# Mapping a nanobody's contacts on an eL8/eL30/eS12/Gadd45 domain protein

## The surface under CDR2 and CDR3

The nanobody covered a mixed patch on its target, the ribosomal protein eL8/eL30/eS12/Gadd45 domain-containing protein from Lactobacillaceae. Helical segments supplied serines, two acid-bearing neighbours and some greasy side chains, and the adjoining loops added exposed backbone. Every structure and every change in affinity described here was calculated from modelled interfaces; none was measured at the bench. Numbering runs sequentially along each chain as shown.

Target sequence: MTPIQQAEQLLGLARRAGKLTTGEGFVLTAIRDGSAKLVMLASDTAKNTTKTISDKSSFYEVPLSTALTRDQLSNAIGALRSVVAVTDSGFAKKLIKLLT

Starting nanobody sequence: QVQLVESGGGLVQAGGSLRLSCAASGRITDNMIYGWFRQAQGKEREFVATIHGKLGSTYYTNSVKGRFTISRDDATNTVYLQMNSLKPEDTAIYYCAAIETSVYRGRMREEDVDYWGQGTQVTVSS

Predicted structure:
């Protein structure tokens, strides 16, 4: 199983554990208040959303990954999403290790 | 394999400006993060700025915020560091750096760097 496939499975587990926040507005809030430990931004997200999320994540020093496409991210969590915040440090550390 | 070649260093008076260039070549991916480090004589190499090669997001160390701007030209794979309002304490060898990773953190740590340039000397006279 590839590191990408392992990251997809781990995202599914994090979703079931209630450790994901989805939606651009909610993700931005989680970046600002420190609850976002990793942001997953789909690599094929529209330019405006990409800029907004990536600039905010950089400013607040929240790790950001674009390793998954929208289809991969959506399939991993079972919902159509372009952006997701991982709010658990344990899941975030494991995901970062797989994605790096 | 990525090769980084810096240019644009030199001698400048305090208050002046200089633009550094870093030409990147070789196997360039969408996962490239570029940065600048600097090393003053007798000191450890320190982080200056990063830019995500695809996303364009930037991050700066506090001592250069508002004075330095990192940018990138997609067409030429060239990274720039525009340095304004230069001070004698900016005197250093400036190194272009790159890391290949799918995770961008803003700051780049020296121990995580995959590729280094040879460095270019910047000297700011009082």
């Amino acid at each position: 199983m590839t590191p990408i496939q392992q990251a997809e499975q781990l995202l599914g587990l994090a979703r079931r554990a209630g450790k994901l926040t989805t939606g651009e507005g909610f993700v931005l809030t989680a970046i600002r208040d420190g609850s976002a430990k990793l942001v997953m931004l789909a690599s094929d997200t529209a330019k405006n959303t990409t800029k907004t999320i990536s600039d905010k994540s950089s400013f607040y020093e929240v790790p950001l990954s674009t390793a998954l496409t929208r289809d991969q991210l959506s399939n991993a969590i079972g919902a159509l999403r372009s952006v997701v915040a991982v709010t658990d440090s344990g899941f975030a550390k494991k995901l970062i290790k797989l994605l790096t | 394999q990525v090769q980084l070649v810096e240019s644009g260093g030199g001698l400048v008076q305090a208050g002046g400006s200089l633009r550094l260039s870093c030409a990147a070549s070789g196997r360039i991916t969408d996962n490239m993060i570029y940065g600048w480090f600097r090393q003053a004589q007798g000191k450890e190499r320190e982080f200056v700025a990063t830019i995500h090669g695809k996303l364009g997001s930037t991050y700066y160390t506090n001592s250069v915020k508002g004075r330095f701007t990192i940018s990138r030209d997609d067409a030429t794979n060239t990274v720039y560091l525009q340095m304004n309002s230069l001070k004698p304490e900016d005197t250093a060898i400036y190194y272009c750096a790159a890391i290949e990773t799918s995770v961008y953190r803003g700051r780049m740590r020296e121990e995580d760097v995959d590729y280094w340039g040879q460095g270019t000397q910047v000297t700011v006279s009082s």

In the starting model, CDR2 lay over target Ser54, Asp55, Ser58 and Glu61, through binder residues Leu55, Ser57, Thr58 and Tyr59. CDR3 ran beside the target loop from Pro63 to Ala67, with binder Ser102 and Tyr104 pairing backbone to backbone with target Thr66 and Leu64. Binder Val103 sat on target Pro63 and Leu99, and binder Arg105 on Pro63. This was the first working design.

## CDR2 and CDR3 around target Ser58 and Leu64

The first mutant combined p.Thr58Ser and p.Tyr59Arg in CDR2. Thr58 had hydrogen-bonded through its backbone to target Ser58, while Tyr59 had both packed against and hydrogen-bonded to target Glu61. Predicted affinity fell sharply, and the working design was kept. The model offered no dependable pose, so the new contacts could not be read. Loss of the tyrosine ring may have contributed, but the pair was not separated here.

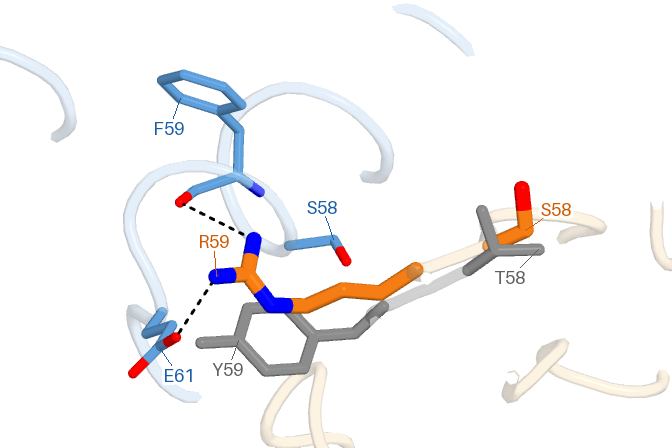
Close-up of p.Tyr59Arg and p.Thr58Ser with target Ser58, Phe59 and Glu61; old side chains are gray, new ones orange and target residues blue. Throughout, dashed lines are the polar contacts of just the one model drawn; some don't hold up in repeat predictions, and the text doesn't count them.

The next replacement was p.Tyr104Trp in CDR3, where the tyrosine's listed contact was a backbone pairing with target Leu64. Predicted affinity held about level, so the working design did not change. Trp104 kept that pairing, packed on target Ser58 and Leu64, and hydrogen-bonded to Ser58, but binder Thr58 lost its backbone bond to the same serine. The gain and the loss may have offset each other.

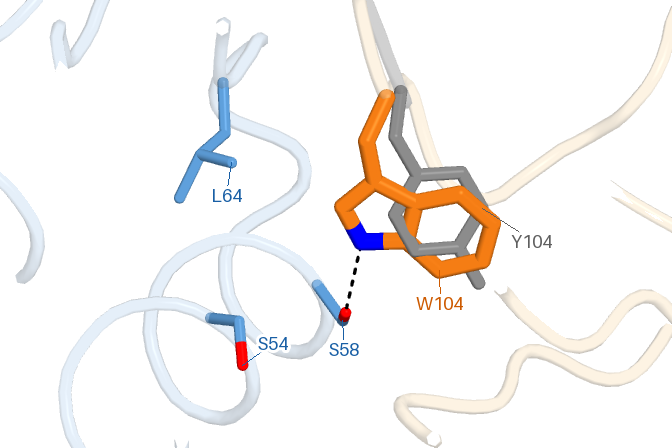
Close-up of p.Tyr104Trp with target Ser54, Ser58 and Leu64.

Another mutant carried p.Thr101Val and p.Tyr104Val. Binder Thr101 had only grazed target Thr100, and Tyr104 held its pairing with Leu64. Predicted affinity dropped steeply, and the mutant was set aside. Its pose was too uncertain to interpret. Both replacements removed a hydroxyl and one removed an aromatic ring, either of which could have hurt; the mutant could not say which mattered more.

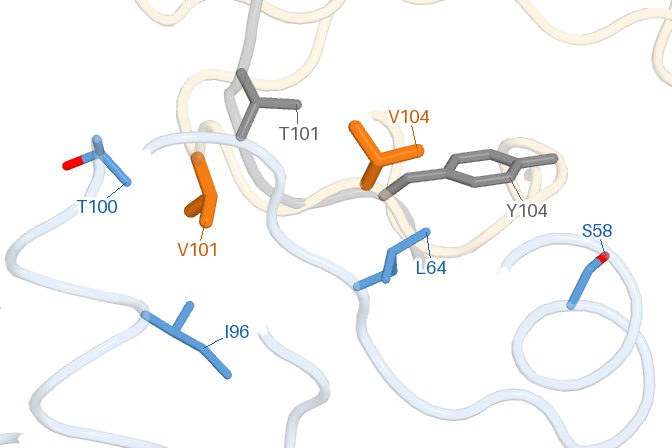
Close-up of p.Tyr104Val and p.Thr101Val with target Ser58, Leu64, Ile96 and Thr100.

Position 59 was then changed alone, by p.Tyr59Val, again replacing the side chain that packed on and hydrogen-bonded to target Glu61. Predicted affinity fell, and the working design stood. Val59 packed on target Ser58 instead, and the backbone bond from binder Thr58 to Ser58 disappeared, although Tyr104 now packed on Leu64. Valine is smaller than tyrosine and cannot hydrogen-bond through its side chain, which probably explains the lost contact with Glu61.

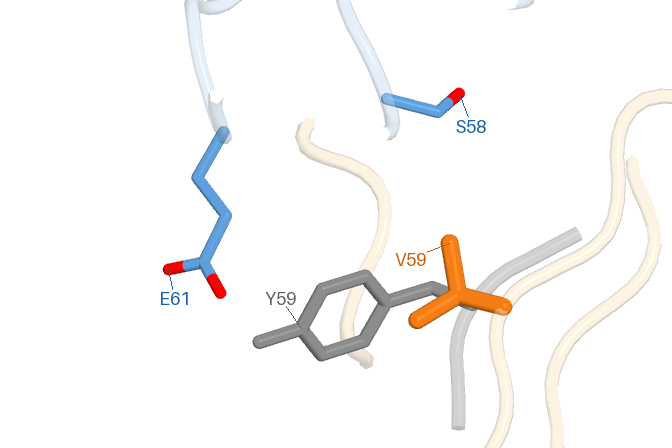
Close-up of p.Tyr59Val with target Ser58 and Glu61.

## CDR3 beside target Leu99 and Thr100

The replacement p.Thr101Ser kept a hydroxyl but trimmed a methyl group from a residue that made only slight contact with target Thr100. Predicted affinity rose, and this mutant became the working design. Ser101 itself still made only slight contact with Thr100; the visible gain was a hydrogen bond between binder Tyr104 and target Ser58. The smaller side chain may have let the loop settle a little differently.

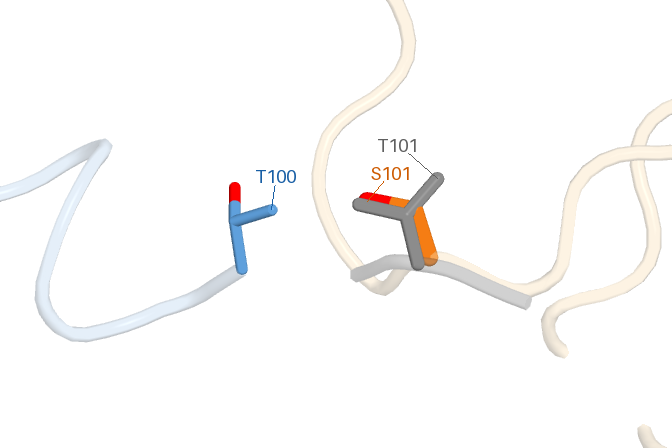
Close-up of p.Thr101Ser with target Thr100.

Next came p.Val103Thr. In the working design Val103 packed on target Ile96 and Leu99, a greasy spot. Predicted affinity fell sharply, and the replacement was not carried forward. No trustworthy pose emerged to show where Thr103 went. Threonine is close to valine in size but more polar, so a poorer match to these hydrophobic neighbours is a reasonable inference.

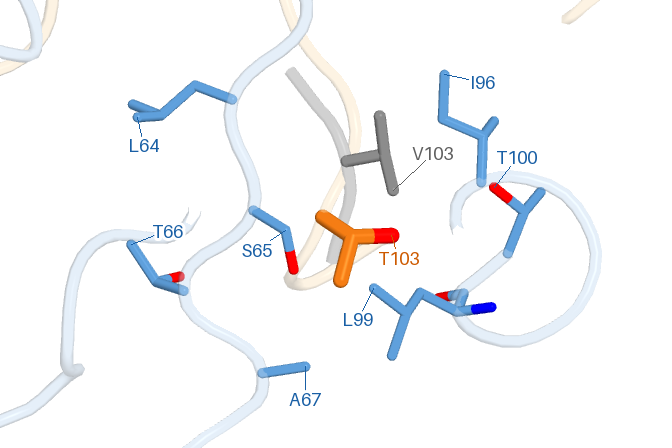
Close-up of p.Val103Thr, laid onto the earlier design's pose, with target Leu64, Ser65, Thr66, Ala67, Ile96, Leu99 and Thr100.

With p.Ser101Ile, a bulky hydrophobic side chain replaced the small serine that lay lightly against target Thr100. Predicted affinity fell by a wide margin, leaving the working design in place. The model could not settle on a pose, so no contacts were available to explain the drop. The added size and the lost polarity are both plausible causes.

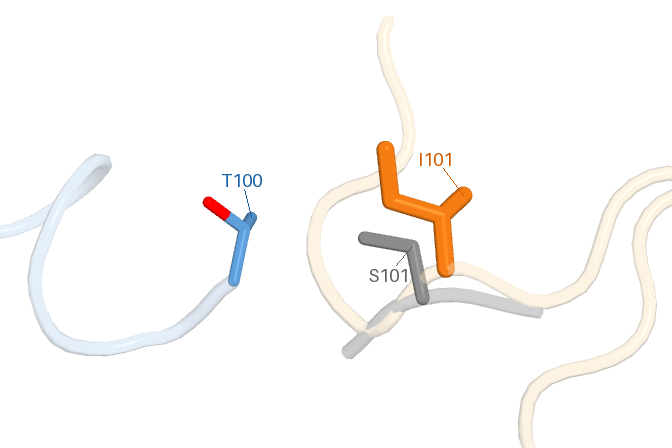
Close-up of p.Ser101Ile with target Thr100.

## CDR2 on the helix at target Ser54, and CDR3 beside it

A double mutant brought together p.Leu55Ile and p.Thr58Asp. Leu55 had packed on target Ser54 and Thr66, and Thr58 had bonded to target Ser58 through its backbone. Predicted affinity rose, and both replacements entered the working design. Ile55 now packed on target Thr50, Lys51 and Ser54, while Asp58 kept the same backbone bond. Binder Ser57 gained packing on Asp55 but lost a bond to the backbone of Ser54, and Ser102 lost its backbone bond to Ser65. The broader packing of Ile55 may have helped, but the share due to each replacement stayed unknown.

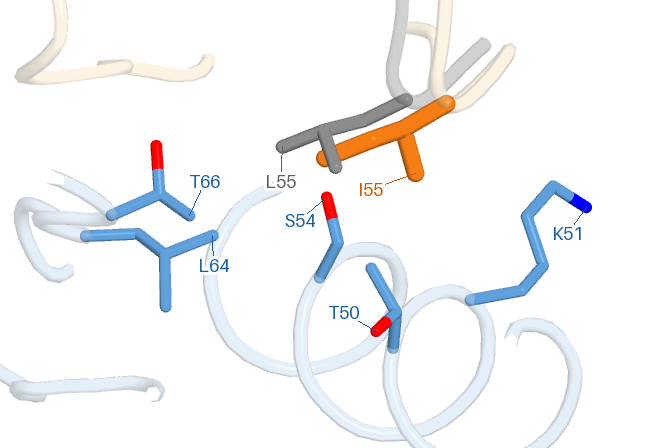
Close-up of p.Leu55Ile with target Thr50, Lys51, Ser54, Leu64 and Thr66.

The following replacement, p.Tyr104Gln, acted on a tyrosine that now packed on target Ser58 and Leu64, hydrogen-bonded to Ser58 and paired with the Leu64 backbone. Predicted affinity fell sharply, so Tyr104 was retained. Gln104 still paired with and packed on Leu64, and it hydrogen-bonded to Ser54, but its contacts with Ser58 were gone. Polarity alone apparently did not replace the aromatic ring.

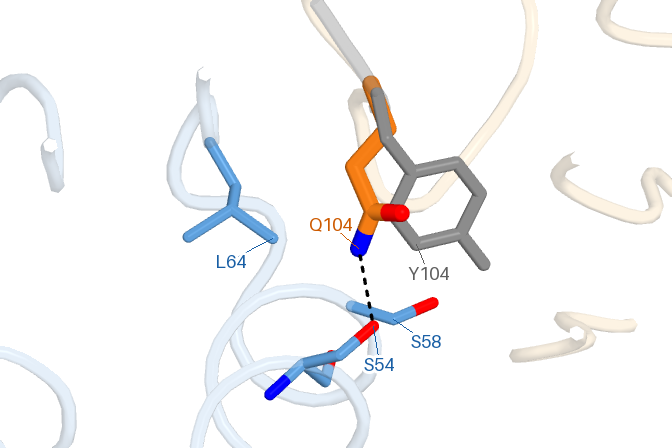
Close-up of p.Tyr104Gln with target Ser54, Ser58 and Leu64.

## CDR3 along target Thr66 and Ala67

The replacement p.Ser102Ala removed a single hydroxyl. Ser102 had paired backbone to backbone with target Thr66, packed on Ala67 and hydrogen-bonded through its side chain to the backbone of Leu99. Predicted affinity fell, and the serine stayed. Ala102 preserved the first two contacts and lost the third, while binder Val103 gained packing on Thr100. The missing hydrogen bond is the likeliest reason.

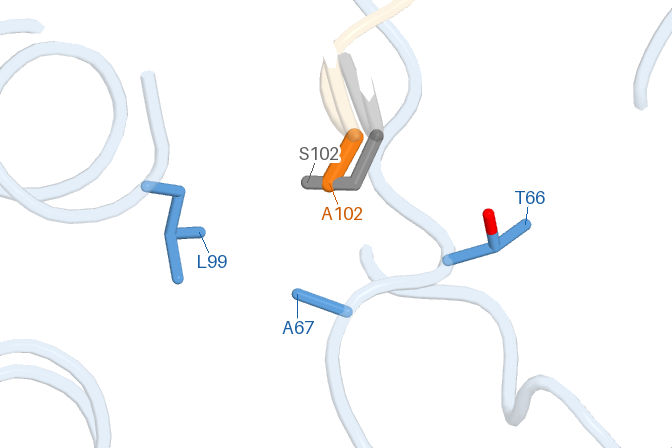
Close-up of p.Ser102Ala with target Thr66, Ala67 and Leu99.

A further mutant joined p.Ser102Ile to p.Arg105Ser. It replaced the same serine and also an arginine that packed on target Pro63. Predicted affinity dropped steeply, and the working design was unchanged. There was no reliable pose to inspect. Isoleucine cannot supply serine's side-chain hydrogen bond, which may account for part of the loss; the effect of the arginine replacement was not isolated.

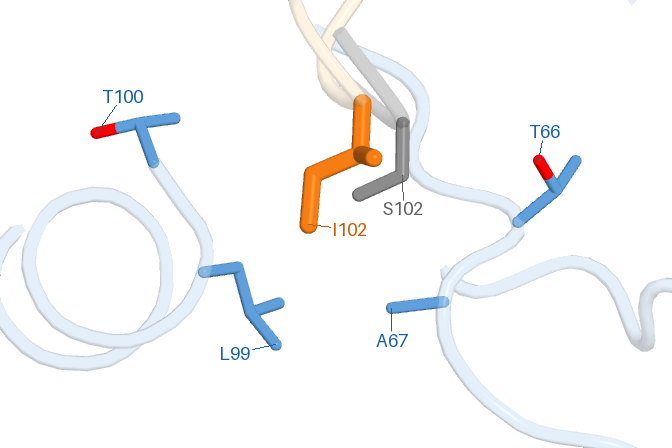
Close-up of p.Ser102Ile with target Thr66, Ala67, Leu99 and Thr100.

## The CDR2 turn near target Lys51

Binder Gly56 made only slight contact with target Lys51 when p.Gly56Asn was tried. Predicted affinity fell sharply, and the glycine was kept. Asn56 found no lasting contact with the target. Nearby, Ile55 lost its packing on Lys51 and Ser54, and Ser57 its packing on Ser54; Tyr59 packing on Ser58 and a Ser102 backbone bond to Ser65 were gained. Perhaps the added side chain disturbed the turn.

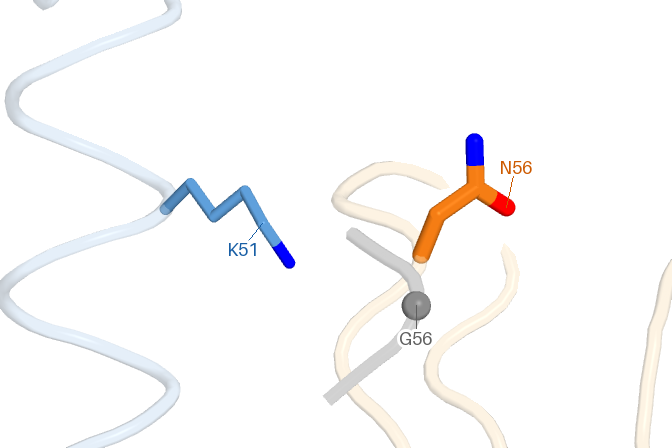
Close-up of p.Gly56Asn with target Lys51.

A smaller polar residue was tested at the same place with p.Gly56Ser, again replacing a glycine that lay near Lys51. Predicted affinity once more fell a long way, and the working design held. Ser56 made no stable contact, and the surrounding gains and losses matched those of the asparagine mutant. Even a small side chain seemed to be too much here.

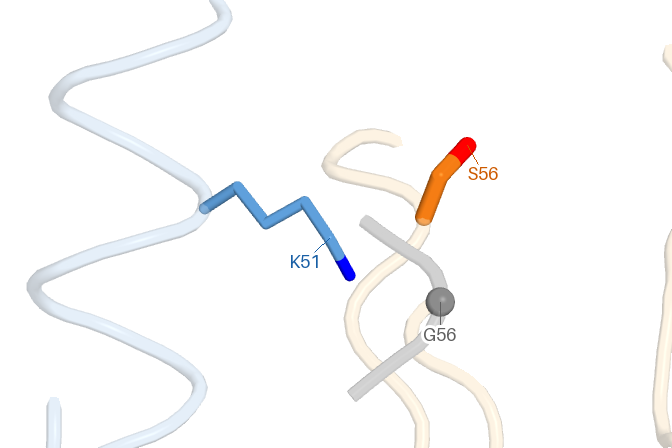
Close-up of p.Gly56Ser with target Lys51.

## CDR3 from target Leu99 to Glu61

The replacement p.Val103Ile added one carbon to a side chain packed on target Leu99. Predicted affinity fell, and Val103 remained. Ile103 kept Leu99 and added Ser65, and Tyr59 packed on Ser58. Against that, three hydrogen bonds to the target vanished: Ser57 to Ser54, the Asp58 backbone to Ser58, and Tyr104 to Ser58. The extra bulk may have shifted the loops slightly.

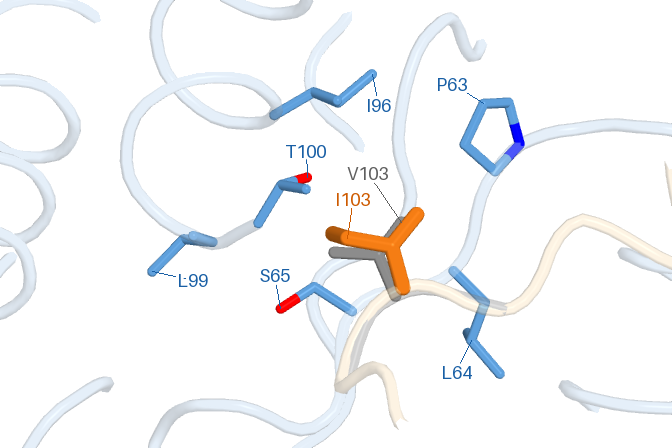
Close-up of p.Val103Ile with target Pro63, Leu64, Ser65, Ile96, Leu99 and Thr100.

In p.Gly106Pro, a glycine that just grazed target Ser58 gave way to proline. Predicted affinity rose, and the mutant became the working design. Pro106 packed on target Ser58 and Glu61, while binder Arg105 let go of Pro63. The proline ring offers more surface than glycine's lone hydrogen, which probably outweighed that loss.

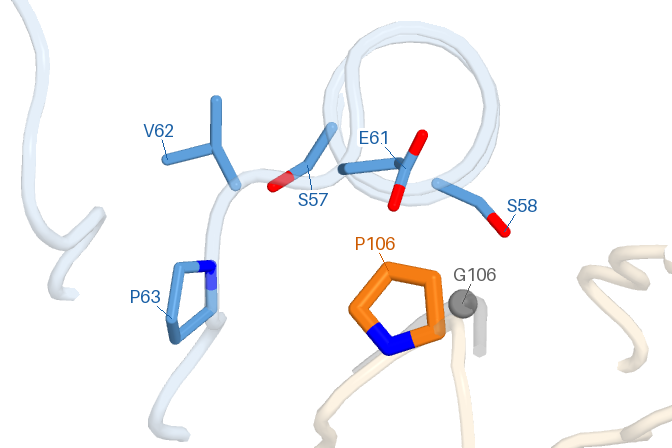
Close-up of p.Gly106Pro with target Ser57, Ser58, Glu61, Val62 and Pro63.

Two asparagines came in together through p.Ser102Asn and p.Tyr104Asn. Ser102 had its contacts with Thr66, Ala67 and the Leu99 backbone; Tyr104 packed on and hydrogen-bonded to Ser58 and paired with Leu64. Predicted affinity fell, and neither replacement was kept. Asn102 still reached Ala67 and Leu99 and bonded through its backbone to Ser65, but lost the Thr66 pairing. Asn104 kept only the Leu64 pairing. Losing the aromatic contact with Ser58 may have mattered, though the two changes were not separated.

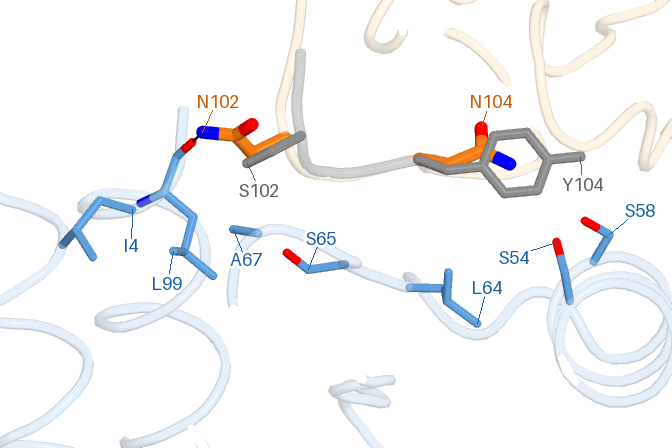
Close-up of p.Ser102Asn and p.Tyr104Asn with target Ile4, Ser54, Ser58, Leu64, Ser65, Ala67 and Leu99.

## CDR2 at target Glu61

Here p.Tyr59Arg was made on its own, replacing the tyrosine that packed on and hydrogen-bonded to target Glu61. Predicted affinity fell, and Tyr59 was retained. Arg59 formed a salt bridge with Glu61, packed on it and hydrogen-bonded to the backbone of Phe59; binder Arg107 also packed on Glu61. These contacts look favourable, so they do not explain the fall. One possibility is that opposite charge did not make up for the lost aromatic ring.

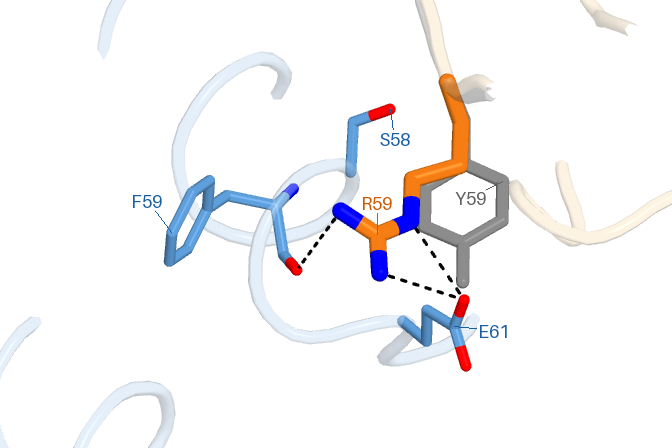
Close-up of p.Tyr59Arg with target Ser58, Phe59 and Glu61.

## The complex as a whole

The best design overall was the p.Gly106Pro mutant, which also carried p.Leu55Ile, p.Thr58Asp and p.Thr101Ser. Its predicted affinity was far above that of the starting nanobody, and its modelled interface was confident.

Final nanobody sequence: QVQLVESGGGLVQAGGSLRLSCAASGRITDNMIYGWFRQAQGKEREFVATIHGKIGSDYYTNSVKGRFTISRDDATNTVYLQMNSLKPEDTAIYYCAAIESSVYRPRMREEDVDYWGQGTQVTVSS

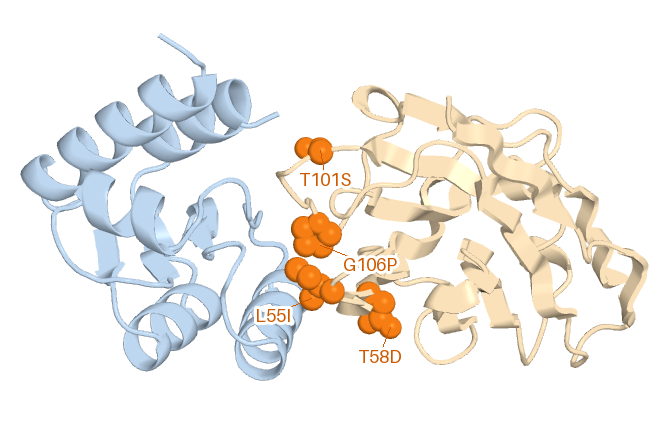
The whole final complex, with the target pale blue, the binder pale orange and the side chains that differ from the start shown as orange spheres.

## What this target wants from a binder

The predictions favored an aromatic residue at binder position 104, beside target Ser58 and Leu64: tyrosine and tryptophan ranked about level, and glutamine fell far behind. They also favored tyrosine at 59 against Glu61, over both valine and a charge-pairing arginine. At 103, facing Leu99, valine suited the site better than more polar threonine or larger isoleucine. Serine at 102 appeared to earn its place through its side-chain bond to the Leu99 backbone.

Small size mattered where contact was slight. Glycine was preferred at 56, and serine at 101, where isoleucine did badly. Proline at 106 was favored for its added packing on Ser58 and Glu61. Isoleucine at 55 and aspartate at 58 were favored only as a pair, so their separate worth remains open, as does the value of arginine at 105. For this surface, the predictions advise against side chains at the Gly56 turn, bulk at 101, and trading the aromatic rings at 59 and 104 for polarity or charge alone.